# Designing a minibinder against ribonuclease VapC

The target is ribonuclease VapC from the PVC group.

Target sequence: MIYLDSSYLAKLYIREPGSEEVERWLDARPEQVVCCLHGRLEVFAAFKRQQRAQRLTESHVRAAARRLETEEKAAVFRWLPIDALLMSSACAWMQKLPPSVFLRAADALHLACAADAGLKEIYSHDRHLLAAAAHFGLRGIDIISPKSK

Starting binder: SQEEKDRLTRRASILSRRFFEGEIPLEEAVKALAEAPPSAMRMAARAYRGDPRLPVLEEAYRRVR

In silico complex, binder last:
């Protein structure tokens, strides 16, 4: 399994800076893509932001959403569930996190979910998530070049 | 393998989107769809239902599949 957070997953469904790099890199990878279920809402929020910024039309957002729905039903990638065990795990990780490390609740769910799934790596474009990953026993990786922003 | 089939399906999904967005030619999208399991073409047809280029893509796919 390969864990992509919502910042990476959204780049597969809409064109953003770094989309081409993620697409090319993922083409070489045979592993099943996974993401925690709350990432679904974060991807839809990313679609809405692009529409609000007038970088996507309503028609493009509808097509992206249809693609995501079709592919999730066909298990092209997999949503990992949110349950009480994950929530307890995420809270325990957050309690251990040094107060100097900034981490939002949604990002802590991604890290806890990847750790609970037994993964060693998490792929993200979020600076705070990447910096916190080691505290969850994970290697945070961003393959997008800083200059392609 | 199932992993390879999943990879090819994912690739075909991305290239189909790029075709419908005018970024790549028909031939590139058709090749990716033909290399993937048949479900990839069904998923593209479902996602882009109503797009005037979908019948063109479907016809080209039938010719190489």
């Amino acid at each position: 399994m390969i864990y992509l957070d919502s910042s990476y997953l959204a780049k597969l469904y809409i064109r953003e800076p770094g989309s081409e790099e993620v697409e090319r890199w993922l083409d070489a990878r045979p592993e099943q893509v996974v993401c925690c279920l709350h990432g679904r809402l974060e991807v839809f929020a990313a679609f809405k932001r692009q529409q609000r910024a007038q970088r996507l039309t309503e028609s493009h957002v509808r097509a992206a959403a249809r693609r995501l729905e079709t592919e999730e039903k066909a298990a092209v990638f997999r949503w990992l569930p949110i349950d009480a065990l994950l929530m307890s795990s995420a809270c325990a990780w957050m309690q251990k996190l040094p107060p100097s490390v900034f981490l939002r609740a949604a990002d802590a769910l991604h890290l806890a979910c990847a750790a609970d799934a037994g993964l060693k790596e998490i792929y993200s474009h979020d600076r705070h998530l990447l910096a916190a990953a080691a505290h969850f026993g994970l290697r945070g990786i961003d393959i997008i070049s800083p200059k392609s922003k | 393998s199932q992993e390879e089939k999943d990879r090819l399906t994912r690739r075909a999904s991305i290239l189909s989107r790029r075709f419908f967005e005018g970024e790549i030619p028909l031939e590139e999208a058709v090749k990716a769809l033909a290399e993937a399991p048949p479900s990839a073409m069904r998923m593209a047809a479902r996602a882009y239902r109503g797009d005037p280029r979908l019948p063109v893509l479907e016809e080209a796919y039938r010719r190489v599949r």

Every structure and binding outcome here comes from prediction, and nothing has been measured.

## The binder's third and first helices

Step 1. Were the binder to take on R46E, the predicted result would be a large improvement in binding. Arg46, in helix 3, only grazes the target's Arg66 and Thr70, whereas Glu46 rests against Thr70. No salt bridge appears, but removing a positive charge near Arg66 plausibly eases repulsion. This variant becomes the running best.

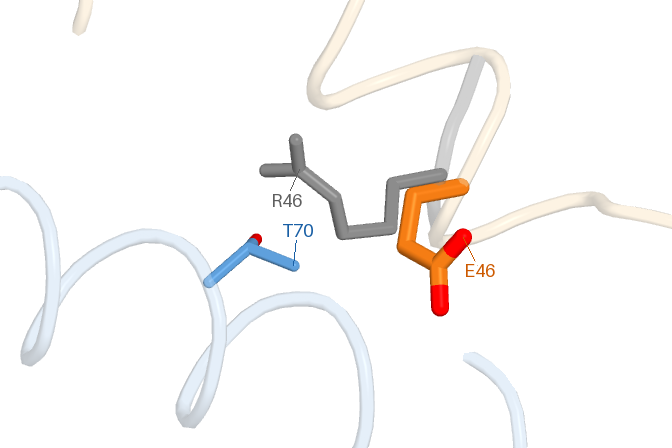
R46E beside the target's Thr70, with the old side chain gray, the new one orange and target residues blue. The close-ups each come from a single predicted structure, whose polar contacts are dashed; some don't hold up in repeat predictions, and the text doesn't count them.

Step 2. Checked in silico, K5F looks like a downgrade and is dropped. Neither lysine nor phenylalanine keeps steady contact with the target from this spot early in helix 1, so the contacts do not explain the loss.

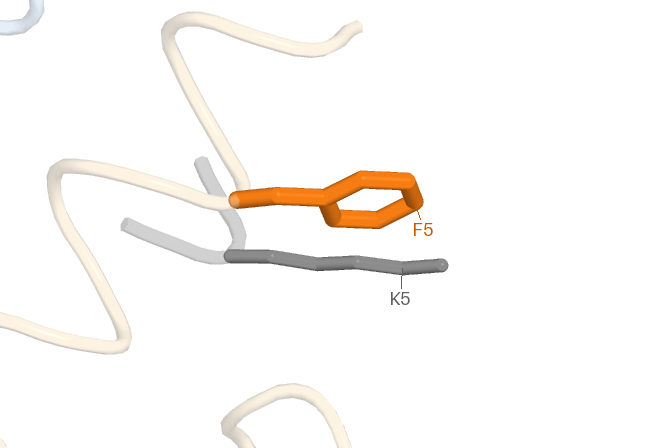
K5F, with no target residue close enough to draw.

## The binder's loops and adjoining helices

Step 3. Should R18Y and R49Y be adopted, the target is expected to be held much more weakly. In the running best, Arg18 of helix 1 forms salt bridges with the target's Glu20 and Glu23, while the loop residue Arg49 makes a backbone hydrogen bond with the target's Arg66 despite their like charges. The variant finds no reliable binding position. Tyrosine cannot form salt bridges, but either replacement could be responsible, and neither stays.

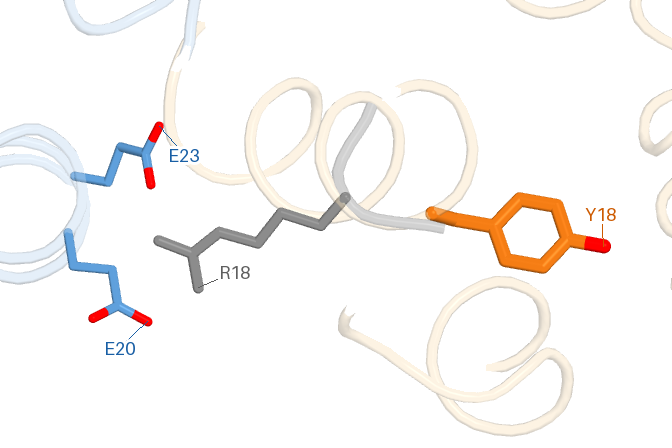
R18Y laid onto the earlier design's pose, near the target's Glu20 and Glu23.

Step 4. Should the binder carry M43E and R49K, its predicted affinity falls sharply, so both are discarded. Met43 in helix 3 lies against the target's Thr70, and the variant cannot be docked with confidence. Lysine preserves the charge at 49, while glutamate brings a negative charge near the target's Glu71. That makes M43E a suspect, though the pair cannot be separated.

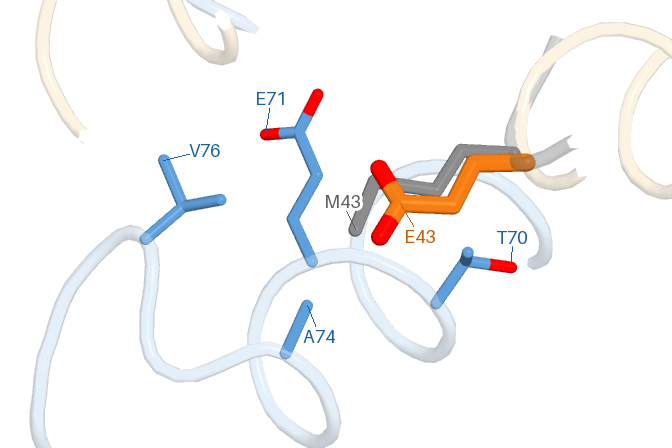
M43E with the target's Thr70, Glu71, Ala74 and Val76.

Step 5. Modelled binding strength for the E23P and R49Q variant seems far lower than for the running best. The binder's loop residue Glu23 packs against the target's Arg15 and forms a salt bridge with it, but proline hardly reaches it. Gln49 only brushes the target's Arg66, losing the backbone hydrogen bond, and the binder's Arg17 now sits near the like-charged Arg15. Both loops give up contacts, and neither replacement is kept.

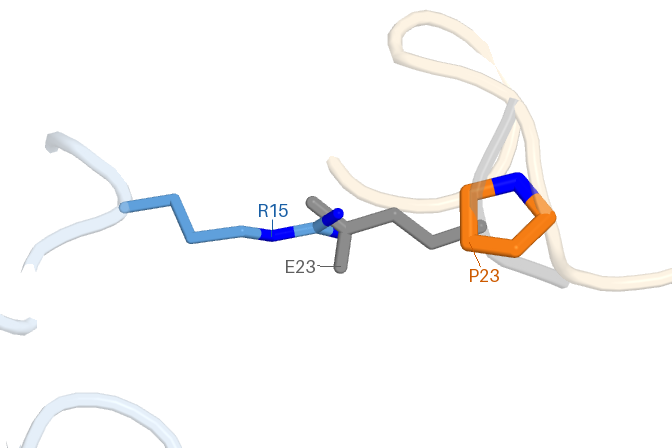
E23P beside the target's Arg15.

## The middle of helix 1 and its neighbors

Step 6. Were the binder to take on R17Q, the computed result would be a large loss of binding. Arg17 forms a salt bridge with the target's Glu23 and lies against its Arg67. Glutamine still touches Arg67 and hydrogen bonds to it and to the backbone of the target's Tyr13, but the salt bridge goes. The binder's Ala47 and Tyr48 also lose packing. The new hydrogen bonds apparently cannot compensate, so Arg17 stays.

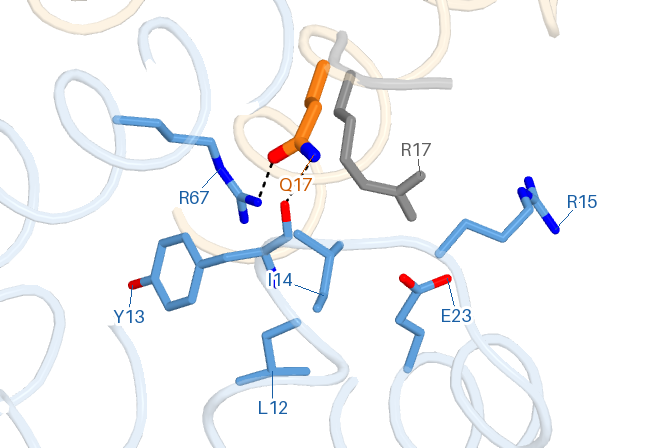
R17Q among the target's Tyr13, Glu23 and Arg67.

Step 7. In silico, R17I looks like a major downgrade and is set aside. Isoleucine retains the packing on the target's Arg67, and the binder's Ser16 and Arg18 pick up contacts, but the salt bridge is again missing. Pairing with the target's Glu23 seems to outweigh any repulsion from Arg67.

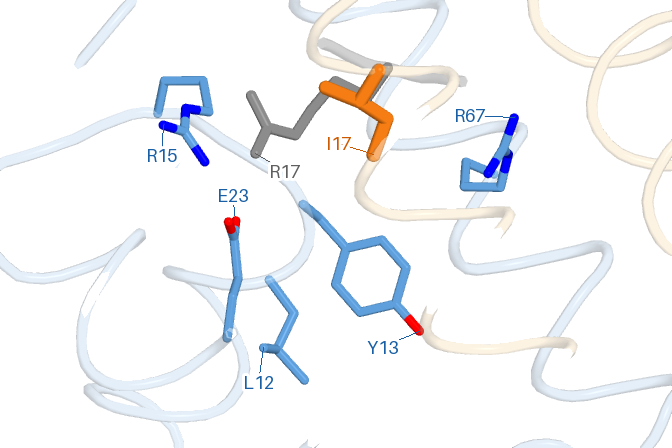
R17I with the target's Glu23 and Arg67.

Step 8. Should I14V and Y48F be adopted, the target is predicted to be held more weakly. Valine packs against the target's Glu23 just as isoleucine does. In helix 3, Tyr48 touches the target's Ala63 and Arg67, while phenylalanine, lacking the hydroxyl, keeps only Arg67. That loss may matter despite added packing on the target's Ala74 and Val76 elsewhere. The pair is dropped.

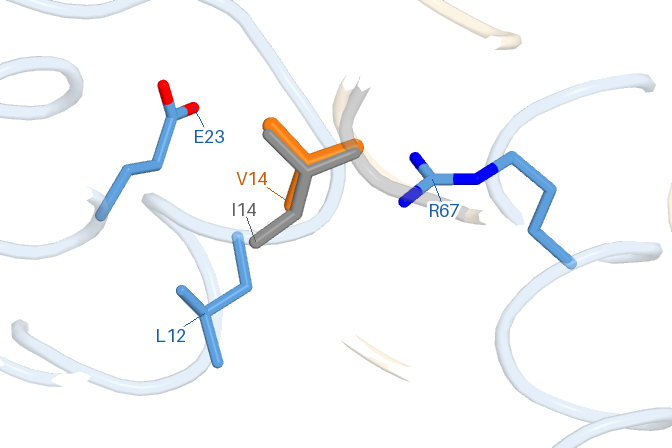
I14V near the target's Leu12, Glu23 and Arg67.

## The end of helix 1 and the face of helix 3

Step 9. Should the binder carry E21K, its computed affinity falls steeply. Glu21 makes only glancing contact with the target's Arg15 and His60, yet with lysine no convincing complex emerges. Charge acts at a distance, so a positive side chain may be repelled by Arg15. Glu21 remains.

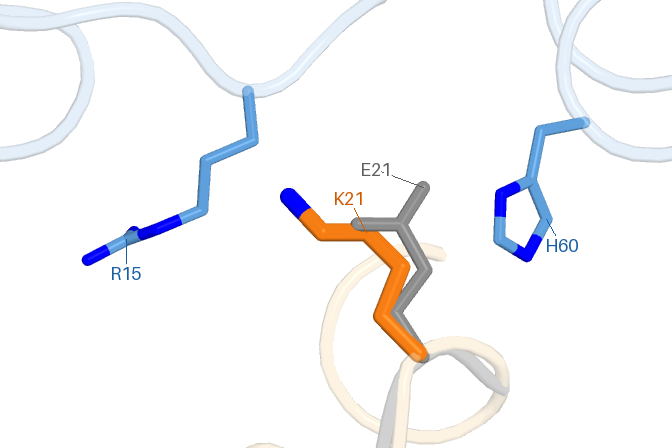
E21K laid onto the earlier design's pose, near the target's Arg15 and His60.

Step 10. Predicted binding strength for the M43S variant seems lower than for the running best. Serine still touches the target's Thr70, so the contacts say little. Methionine, which stays, probably covers this partly nonpolar patch better than a small polar side chain.

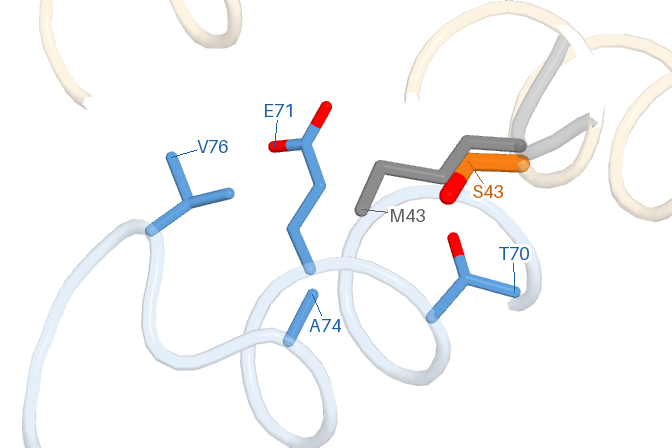
M43S with the target's Thr70, Glu71, Ala74 and Val76.

## Along helix 1 and the helices beside it

Step 11. Were the binder to take on R10H, the expected result would be a severe loss of binding. Arg10 packs on the target's Leu26 and hydrogen bonds to the backbone of Leu26 and Arg29, where a target helix gives way to a loop. The histidine variant has no dependable pose, probably because it lacks arginine's reach and its array of hydrogen bond donors. Arg10 is retained.

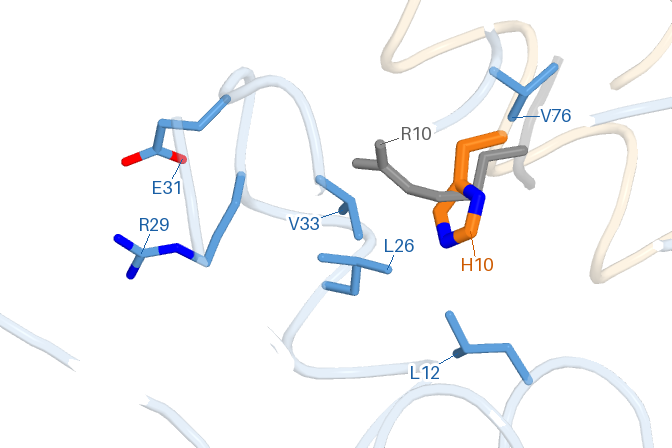
R10H near the target's Leu26, Arg29 and Glu31.

Step 12. Checked computationally, R17D with E46P looks like a steep downgrade, and both are dropped. The complex cannot be modelled with confidence. Aspartate would face the target's Glu23 with a like charge, and proline may distort helix 3 where Glu46 meets the target's Thr70. Either could suffice.

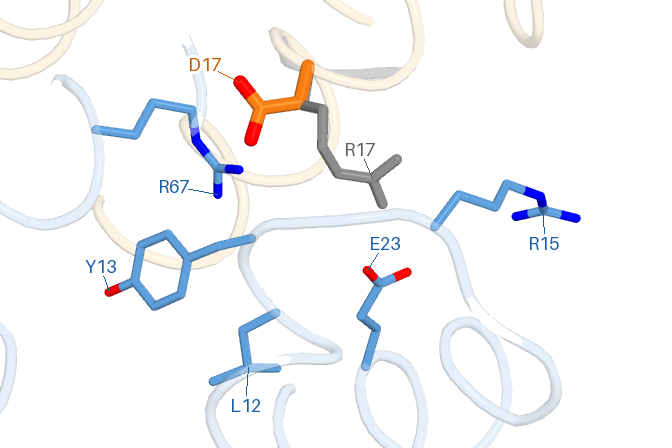
R17D laid onto the earlier design's pose, near the target's Arg15, Glu23 and Arg67.

Step 13. Should S13H be adopted, the target is expected to be held far more weakly. Ser13 hydrogen bonds to the target's Arg67 and Glu71, whereas histidine leaves the binder's placement uncertain. The ring may be too bulky for a site that suits a small hydroxyl, so serine stays.

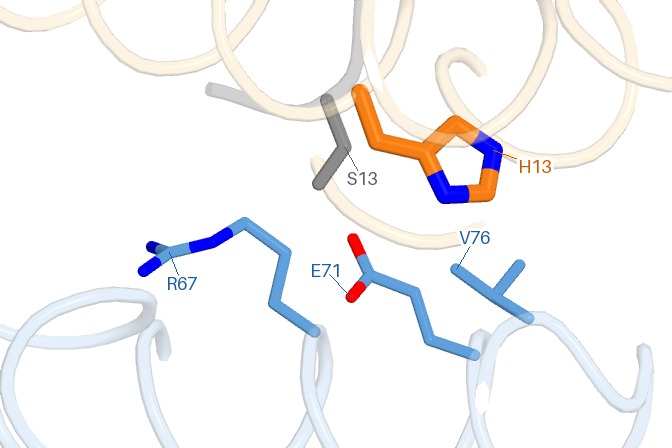
S13H with the target's Arg67, Glu71 and Val76.

Step 14. Should the binder carry I14M, its predicted affinity falls, and the replacement is discarded. Methionine packs on the target's Glu23 as isoleucine does, leaving the loss unexplained by contacts.

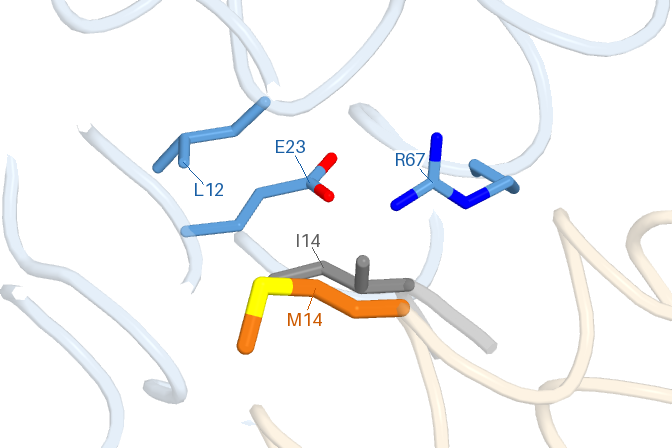
I14M near the target's Leu12, Glu23 and Arg67.

Step 15. Modelled binding strength for the I14V and A29V variant seems higher than for the running best, and both carry forward. Val14 keeps the packing on the target's Glu23, while position 29, in helix 2, has no lasting target contact before or after. The binder's Ser13 adds a backbone hydrogen bond with the target's Arg67, Arg10 reaches the target's Val76, and Arg17 shifts its packing from Arg67 to the target's Ile14. The binder may be seated a little differently. Since I14V also appears in the weaker pair of step 8, and neither replacement is tried alone, the credit stays shared.

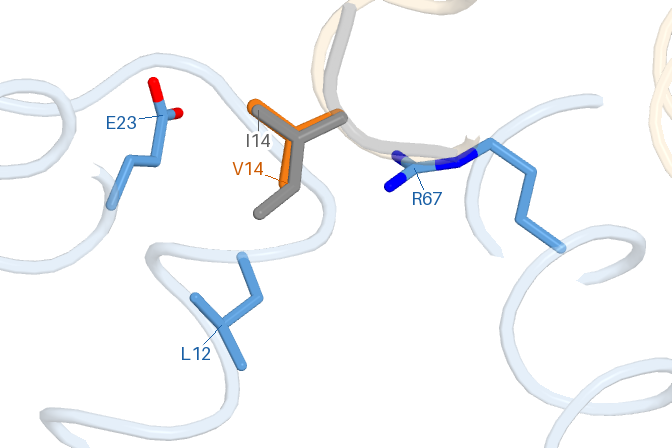
I14V with the target's Leu12, Glu23 and Arg67.

## The first turns of helix 1

Step 16. Were the binder to take on K5F and D6Y, the predicted result would be improved binding. Lys5 has no steady contact, and Asp6 merely skims the target's Ala75 and Val76. Now Phe5 lies on Val76, and Tyr6 spreads across the target's Glu31, Gln32 and Val76. The binder's Arg10 trades its Val76 contact for a hydrogen bond to the backbone of Glu31. The rings plausibly bury more of these target loops. K5F alone does worse in step 2, so its value may depend on Tyr6 or on the replacements from step 15. Both are kept.

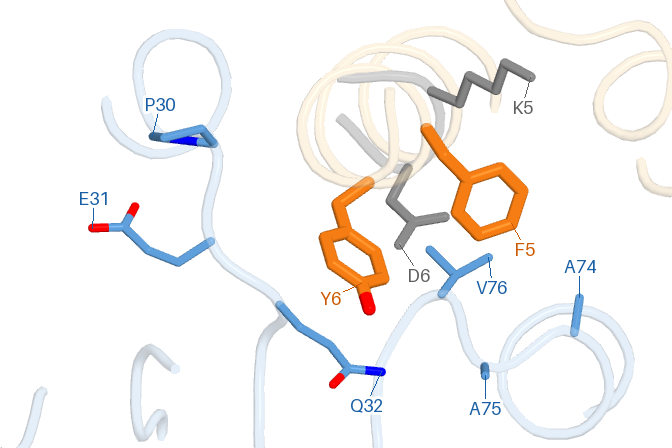
K5F and D6Y near the target's Glu31, Gln32, Ala75 and Val76.

## What this target wants

The best design overall carries K5F, D6Y, I14V, A29V and R46E. Its interface is modelled with confidence, and it is predicted to bind far better than the starting binder.

Final binder: SQEEFYRLTRRASVLSRRFFEGEIPLEEVVKALAEAPPSAMRMAAEAYRGDPRLPVLEEAYRRVR

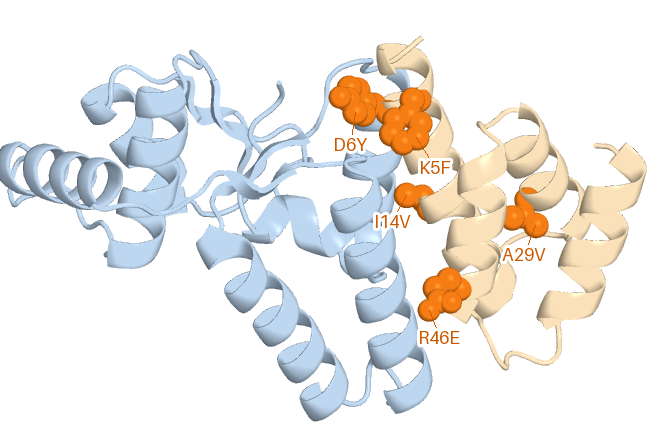
The whole final complex, with the target pale blue, the binder pale orange and side chains that differ from the start as orange spheres.

The predictions favor an interface carried by the binder's helix 1, with Arg10 bonding to the target's backbone around Leu26, a small Ser13 bonding to Arg67 and Glu71, and Arg17 pairing with the target's Glu23. The binder's Arg11 also pairs with the target's Asp27, though it is never varied. At position 14 a branched nonpolar side chain appears suitable, and aromatics together at 5 and 6 cover the target's Val76.

On helix 3, the predictions favor methionine at 43 and glutamate at 46, both against the target's Thr70. Near the target's Arg15, they favor an acidic residue at binder position 21. The binder's Arg18, Glu23, Tyr48 and Arg49 look worth keeping, though each is changed only in a pair.

The changes the predictions disfavor are removing the positive charge at 17, putting histidine at 10 or 13, shrinking Met43 to serine, and placing positive side chains at 21 or 46, close to the target's arginines.